A phenylalanine on a short helical stretch, close to a pair of loop cysteines, was the landmark of this site. The target was an alkyl hydroperoxide reductase subunit C / thiol specific antioxidant domain-containing protein from Cyclobacteriaceae, and the design was a 64-residue minibinder. All structures and outcomes here were computed, and none was measured at the bench.

Target sequence: MKKLATASLLFLCVILTCAAQNLNELSATDAVTGSPKSLGSMVNGKGIVLVFHSLNCPFTKMYEGRLKAMKSTFQNQGFAFALVNPEVGNAEADQLPLRTFIDQTGLKMAYLIDAGQAWTKAFNITKIPEVIVLVKGENGLEIQYRGAIDNNPQAESAVSEKYLERALNQILRGETTTPGQVRAVGCNVRTY

Starting binder: DEIAKIIEAFRKYYGGIDFDQVETEDDLREWFRNNGYSDEMDEEFIEALFDIMLEYREEERRRR

Structure prediction before any mutation:
């Protein structure tokens, strides 16, 4: 009888752990340093902007300049920025192109390798680029905005809705993000 | 030239797409369907790619 009760307690603990996943504990290798980083360790100010990204998706190429400008504007206002790649593994052959990309662009941010797609699945990411804006709340990290960067990937001059910038400014003013979510346009993420 | 780089990125990512054979959004949908990319056929994706193509063609026309 005690062995059955012990097995039931272990089963309950495993279920509770899986059902109550702590976003702070999500971990991935940073291609820039070669070291693992947890999501929680990267949030040392107001929040973090995660950008799901790949080197080959043309939509990420379209947004490169705008992301650099966004990081430059908001990094000193308490927002960390990190790229997350769901399409590559942890081998040196996979890491080197990502590190080279960071060096060549001067983005100066972490480039996380989501090799097992734990981050992709935790956030239910379907598009590249798709952003997740997380802030520190009373109950841990909370998503305050997700989805599109703006309403016109193909032409910055034709943008009429700067969704990510608006969300970040609203958060800085202590306001509710409106909209809190906008569907991203980009390359599909294949889950496996 | 930015448009040209974007067009080349699409050609590399969706290998073998021939933008010269695309006259309408439906031509894009048909190409993606026939080449195993049915998952990429949401409306906003097709509209964005088609708009990029139209800008590219206009710039190519002006160079000539």
């Amino acid at each position: 009888m005690k062995k059955l009760a012990t097995a039931s307690l272990l089963f309950l603990c495993v279920i509770l752990t899986c059902a109550a996943q702590n976003l702070n504990e999500l971990s991935a290798t940073d291609a820039v340093t070669g070291s693992p980083k947890s999501l929680g360790s990267m949030v040392n100010g107001k929040g973090i902007v995660l950008v799901f990204h790949s080197l080959n998706c043309p939509f990420t190429k379209m947004y490169e300049g705008r992301l650099k400008a966004m990081k430059s504007t908001f990094q000193n206002q308490g927002f960390a920025f990190a790229l997350v790649n769901p399409e590559v593994g942890n081998a040196e052959a996979d890491q080197l192109p990502l590190r080279t990309f960071i060096d060549q662009t001067g983005l100066k941010m972490a480039y996380l390798i989501d090799a097992g797609q734990a981050w992709t699945k935790a956030f239910n990411i379907t598009k590249i680029p798709e952003v997740i804006v997380l802030v520190k709340g009373e109950n841990g990290l909370e998503i305050q905005y997700r989805g599109a960067i703006d309403n016109n990937p193909q032409a910055e001059s034709a943008v009429s809705e700067k969704y990510l910038e608006r969300a970040l400014n609203q958060i800085l003013r202590g306001e509710t993000t409106t909209p809190g979510q906008v569907r991203a346009v980009g390359c599909n993420v294949r889950t496996y | 030239d930015e448009i040209a780089k974007i067009i080349e990125a699409f050609r590399k990512y969706y290998g073998g797409i021939d933008f010269d054979q695309v006259e309408t959004e439906d031509d894009l949908r048909e190409w993606f369907r026939n080449n195993g990319y049915s998952d990429e056929m949401d409306e906003e994706f097709i509209e964005a790619l088609f708009d990029i193509m139209l800008e590219y063609r206009e710039e190519e026309r002006r160079r000539r």

At the start, the binder's Phe10 and Phe45 both rested against that landmark, target Phe59. From binder helix 1, Ile6 and Ala9 covered target Pro58, Lys61 and Met62, while Tyr13 lay against Cys57 and Cys187. An acidic binder loop met target Asn188, Lys127 and Arg183, and helix 3 reached Val185 and Gln154. Each mutant was built from the working design, meaning the best one so far, and compared with it. All changes were in the binder.

## Mutant 1: I6M/F10L/Y13V/E40S

I6M/F10L/Y13V/E40S ranked lower than the starting design and was dropped. The mutant could not be placed reliably on the target, so its contacts were unknown. It lacked the Phe10 ring, which had covered target Pro58, Phe59 and Met62, and the Tyr13 ring, which had touched the cysteines and hydrogen-bonded to Glu87. Smaller side chains may have left that surface underfilled, but no single change could be blamed.

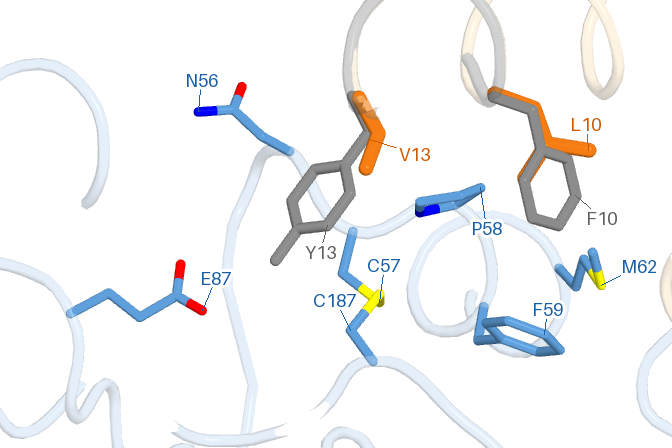
Y13V and F10L laid onto the earlier pose near target Pro58, Phe59, Glu87 and Cys187, with old side chains in gray, new ones in orange and target residues in blue. The close-ups each come from a single predicted structure, whose polar contacts are dashed; the text goes by what most predictions agree on, which may be fewer bonds.

## Mutant 2: K12R/A48I

With K12R/A48I, predicted binding was much stronger, and this became the working design. In helix 3, Ala48 had only grazed target Phe59 and Gln154, whereas isoleucine packed against both and reached Pro153. In helix 1, Lys12 had no lasting contact, and arginine put its positive charge near target Lys61, hardly an obvious benefit. Filling the space beside Phe59 seemed the likelier explanation, although the changes were not separated.

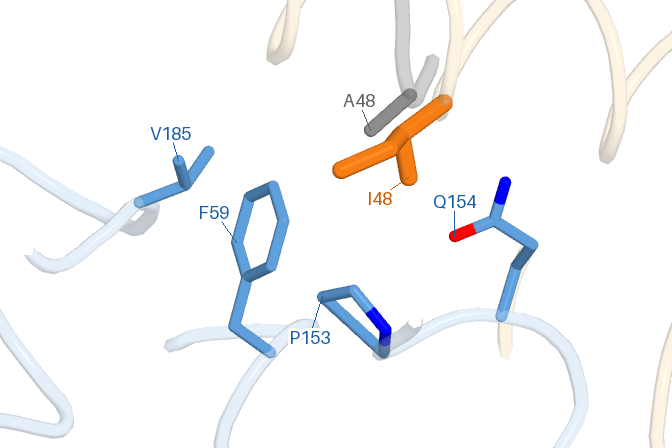
A48I beside target Phe59, Pro153, Gln154 and Val185.

## Mutant 3: M41L

M41L was predicted to improve binding and was kept. Neither methionine nor leucine at this loop position held a consistent contact with the target, so the interface did not explain the gain. Leucine is less flexible and may have helped the loop settle.

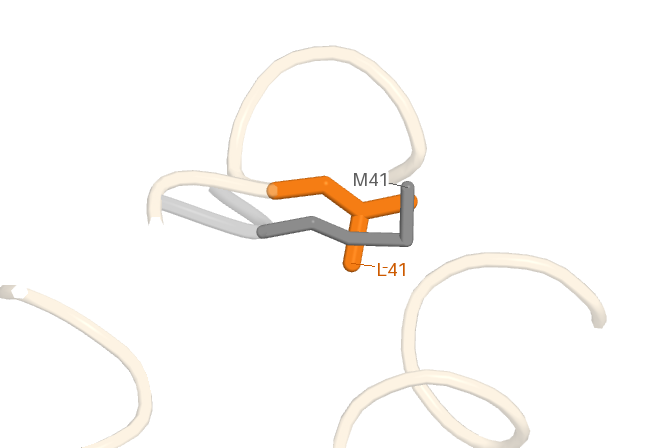
M41L in the binder loop, with no target residue near enough to draw.

## Mutant 4: G15P

G15P left the ranking essentially unchanged, so Gly15 stayed. The position lay in the loop after helix 1, and neither residue engaged the target. Proline restricts the backbone far more than glycine, but the loop apparently accommodated either.

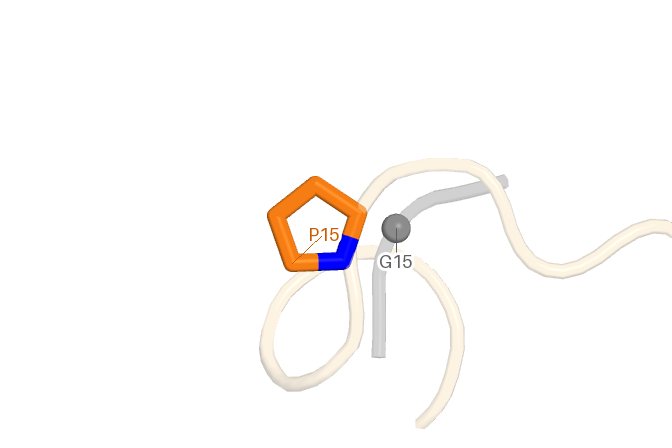
G15P, with no target residue within drawing distance.

## Mutant 5: E40K

E40K scored far below the working design and was discarded. Lysine packed against target Asn188 just as glutamate had, so no lost contact accounted for the drop. Charge was the plausible cause: this binder loop faced a region bearing target Lys127, Arg183 and Arg190, where replacing an acid with a base would be expected to turn attraction into repulsion.

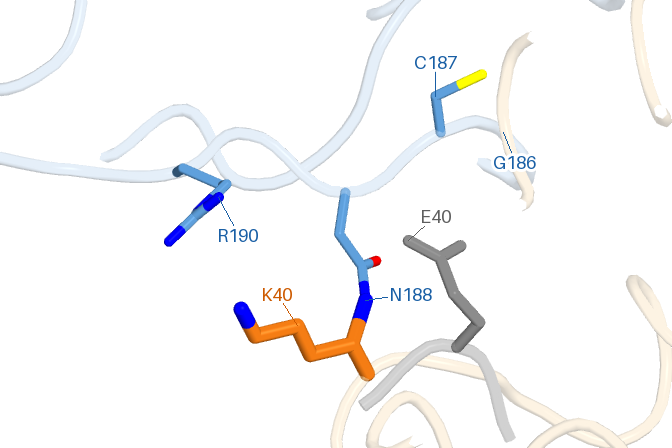
E40K next to target Gly186, Cys187, Asn188 and Arg190.

## Mutant 6: A9V/V22I

Predicted binding was much weaker for A9V/V22I, and neither change was retained. Ala9 in helix 1 had touched target Pro58 and Lys61, while valine kept only Pro58. Over in helix 3, binder Asp51 also lost its hydrogen bond to target Gln154. Loop position 22 stayed off the target throughout. The bulkier valine may have shifted the binder in this particular background, though the pair of changes left that uncertain.

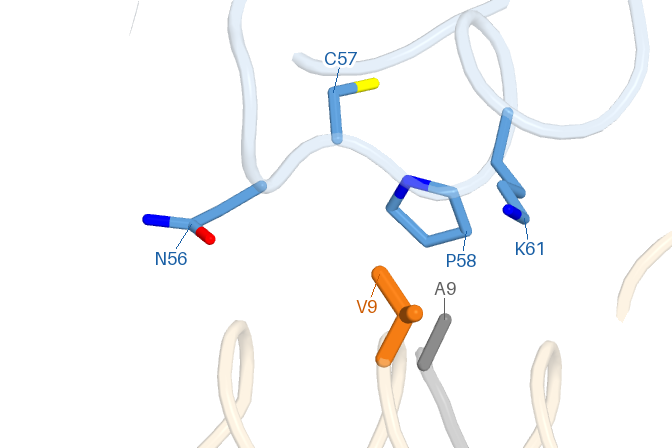
A9V facing target Asn56, Cys57, Pro58 and Lys61.

## Mutant 7: Y13R

Y13R ranked higher and joined the working design. By this stage Tyr13 was packing against target Asn56, Cys57, Pro58 and Cys187 without its original hydrogen bond to Glu87. Arginine preserved the packing on the proline and cysteines, formed a salt bridge with Glu87, and hydrogen-bonded to the backbone of Asn56 and Asn188. Binder Glu40 also gained a hydrogen bond to the Asn188 backbone.

Arginine probably suited this spot because its hydrocarbon stem could lie along nonpolar atoms while its charged tip served the acid and nearby carbonyls.

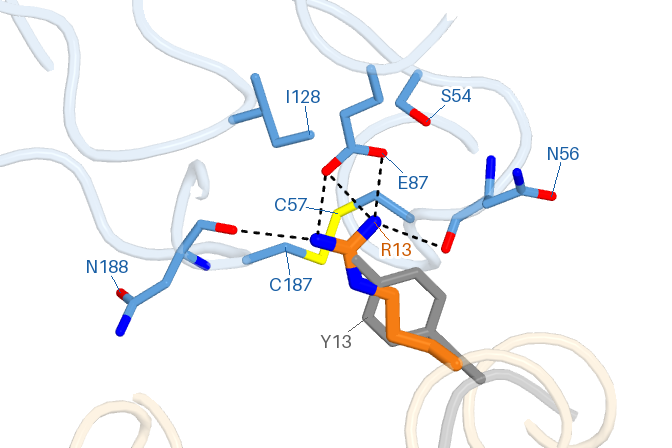
Y13R among target Asn56, Cys57, Glu87, Cys187 and Asn188.

## Mutant 8: R13A/Y14L

R13A/Y14L was predicted to impair binding severely and was set aside. No dependable bound arrangement emerged. Alanine could supply neither the salt bridge to target Glu87 nor the side-chain hydrogen bonds of Arg13, whereas binder Tyr14 had merely brushed target Cys187. That made the arginine the more likely loss, although a structural role for Tyr14 could not be excluded.

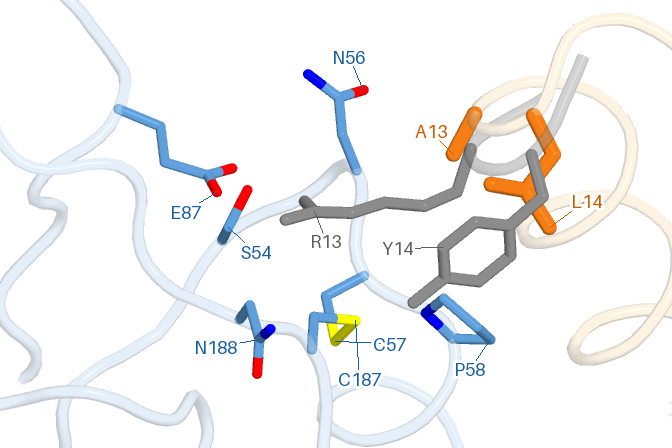
R13A and Y14L laid onto the earlier pose, near target Asn56, Cys57, Glu87, Cys187 and Asn188.

## Mutant 9: E40D/F45A

E40D/F45A scored above the working design and replaced it. Asp40 kept the negative charge and made a backbone-to-backbone hydrogen bond with target Asn188, in place of the packing and hydrogen bond of Glu40. Ala45 in helix 3 still touched target Phe59 despite losing the ring.

The surrounding contacts shifted. Binder Leu41 now reached target Cys187, and Leu49 reached Pro58 and Phe59. Meanwhile binder Phe10 let go of Phe59 and Met62, and Arg13 lost its bond to the Asn56 backbone. Removing a bulky ring may have let helix 3 seat differently, but the credit belonged to the pair.

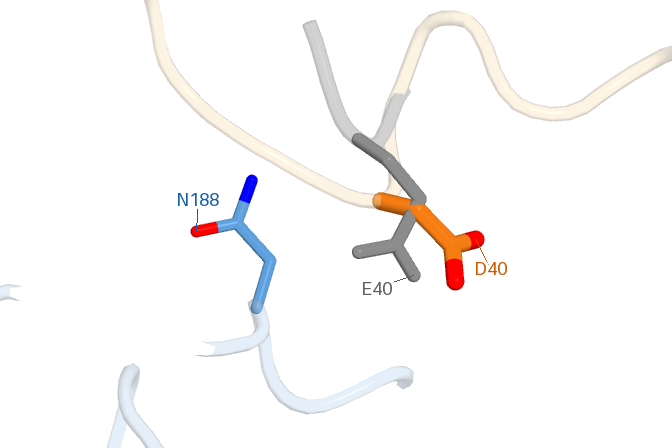
E40D at target Asn188, with the old binder laid onto the new pose.

## Mutant 10: I6L/R12E

I6L/R12E ranked far lower, and the working design stood. Both helix 1 positions kept their target partners, Lys61 and Met62 for residue 6 and Asn56 for residue 12. Elsewhere the binder gained contacts with Asn56 and Asn188, but Leu41 came off target Cys187 and Ile52 came off Gln154. That lost packing may have mattered, as may the charge reversal, yet the contacts did not clearly explain so large a drop.

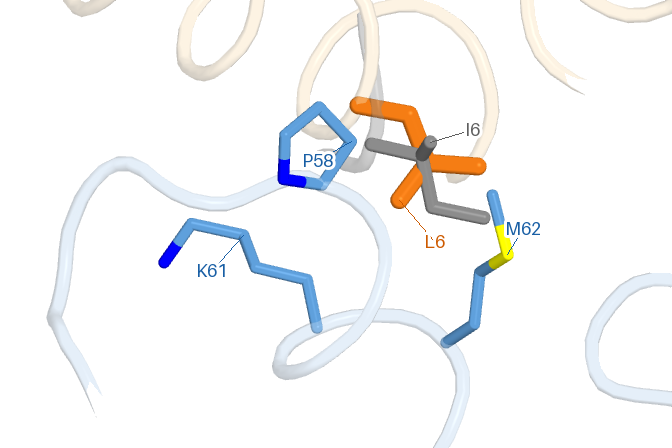
I6L against target Pro58, Lys61 and Met62.

## Mutant 11: R12K/L41V/E44R/I52L

R12K/L41V/E44R/I52L came out about level with the working design and was not adopted. Lys12 still touched target Asn56. Arg44 stayed against Val185 but gave up the salt bridge that Glu44 had made with target Arg183. Val41 lost Cys187 and only skimmed Asn188, and Leu52 traded Gln154 for a faint contact with Met62. New packing of binder Ile6 on Pro58 and Arg13 on Cys57 may have compensated, or the lost contacts may have been worth little.

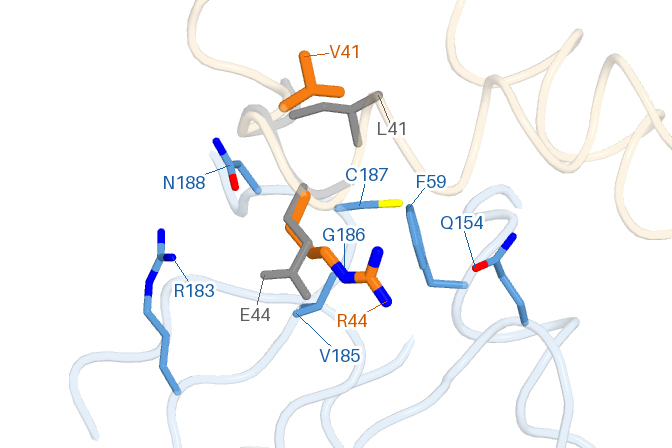
E44R and L41V near target Phe59, Arg183, Val185, Cys187 and Asn188.

## Mutant 12: L41Y

L41Y weakened predicted binding, so leucine remained. Leu41 had packed against target Cys187, while tyrosine made only a glancing contact with Asn188. A new contact between binder Ile6 and target Pro58 did not make up the difference. The large, rigid ring probably fitted poorly beside the cysteine.

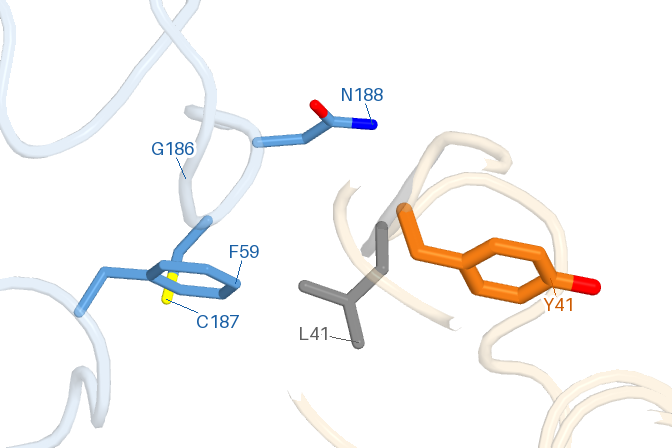
L41Y near target Phe59, Gly186, Cys187 and Asn188.

## Mutant 13: I6T/A9V/F10M/M53I

Predicted binding was stronger with I6T/A9V/F10M/M53I, and all four changes were carried forward. Thr6 touched target Pro58 and Met62, where isoleucine had touched Lys61 and Met62. Val9 kept Pro58 and Lys61 and added Asn56 and Cys57, and Met10 packed against Pro58, which Phe10 had scarcely reached. Position 53 remained off the interface. Binder Lys5 also met target Lys61, and Arg13 regained its bond to the Asn56 backbone.

A9V had been part of a large loss in mutant 6. Here, slimmer neighbours or the changes accepted in between may have given valine room, though no mutant isolated it.

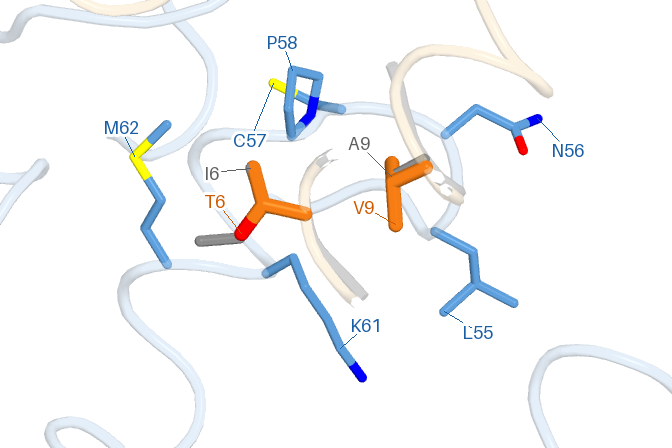
A9V and I6T along target Asn56, Cys57, Pro58, Lys61 and Met62.

## Mutant 14: E43D

E43D made no appreciable difference to predicted binding and was left out. Neither acid at this helix 3 position had a stable target partner, and the charge was conserved. Binder Thr6 lost its contact with target Pro58 at no evident cost.

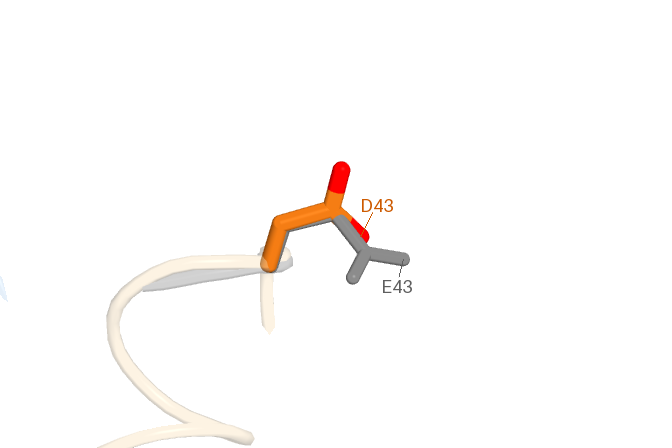
E43D in helix 3, with no target residue close enough to show.

## Mutant 15: F19P/V22I

F19P/V22I ranked alongside the working design, which was retained. Both loop positions stayed clear of the target. Binder Leu41 took over from Leu49 in touching target Phe59, and Ile48 picked up Val185. The tolerance of V22I here hinted that A9V had caused the trouble in mutant 6, although the backgrounds differed.

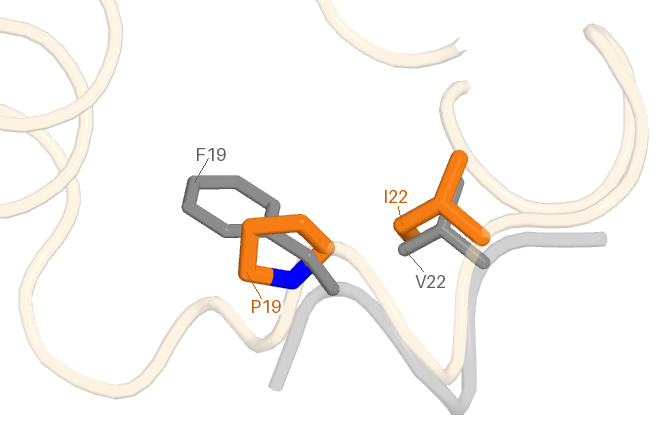
F19P and V22I, with no target residue in drawing range.

## Mutant 16: S38G

S38G scored about the same as the working design and was not taken up. Although it sat just before the acidic stretch of the binder loop, residue 38 had no persistent target contact as either serine or glycine, so its hydroxyl appeared dispensable.

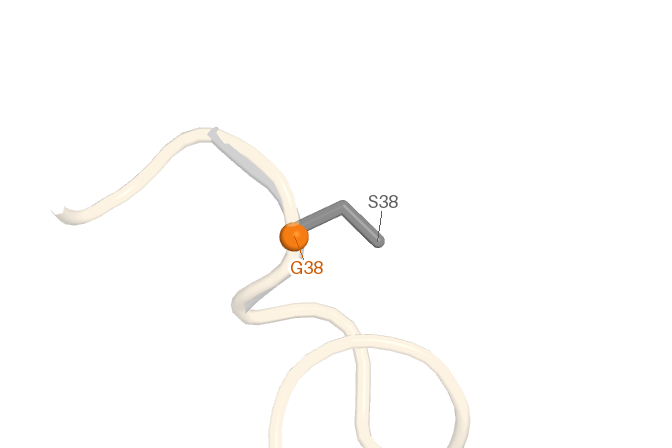
S38G in the binder loop, with no target residue near enough to appear.

## The final design and what the predictions favored

Mutant 13 was the best design overall. It ranked far higher than the start, and its interface was predicted with confidence. It carried I6T/A9V/F10M/K12R/Y13R/E40D/M41L/F45A/A48I/M53I.

Final binder: DEIAKTIEVMRRRYGGIDFDQVETEDDLREWFRNNGYSDDLDEEAIEILFDIILEYREEERRRR

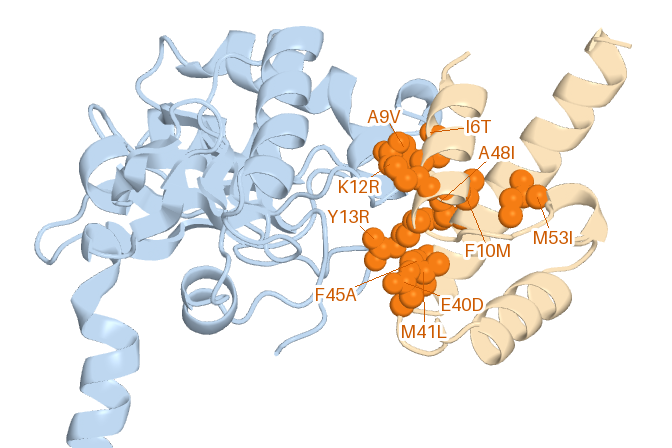
The whole final complex, with the target in pale blue, the binder in pale orange and side chains that differ from the start as orange spheres.

The predictions favored closely fitted, mostly aliphatic side chains over target Pro58, Phe59 and Met62. Binder Thr6, Val9 and Met10 supplied these from helix 1, and Ala45, Ile48, Leu49 and Ile52 from helix 3, with Ile48 extending to target Pro153 and Gln154. The changes on this surface came in groups, so the evidence supported the combination more than any one residue.

Single changes gave firmer guidance near the target's cysteines. Arginine was favored at binder position 13, where it paired with target Glu87 and bonded to the Asn56 backbone, and leucine at position 41, which ended up against Cys187. In the final model, binder Arg12 added hydrogen bonds to target Asn56 and the Leu55 backbone. Opposite the target's basic patch, the predictions favored an acidic loop, with binder Asp39 and Asp40 holding Asn188 through their backbones and Asp42 pairing with Lys127 and Arg183.

The things to avoid, by these predictions, were lysine at binder position 40 and tyrosine at 41. Less certainly, because they came with other changes, so were a small residue at 13, an acid at 12, and valine at 9 without the later changes around it. Changes at positions 15, 19, 38 and 43, away from the target, offered no predicted gain.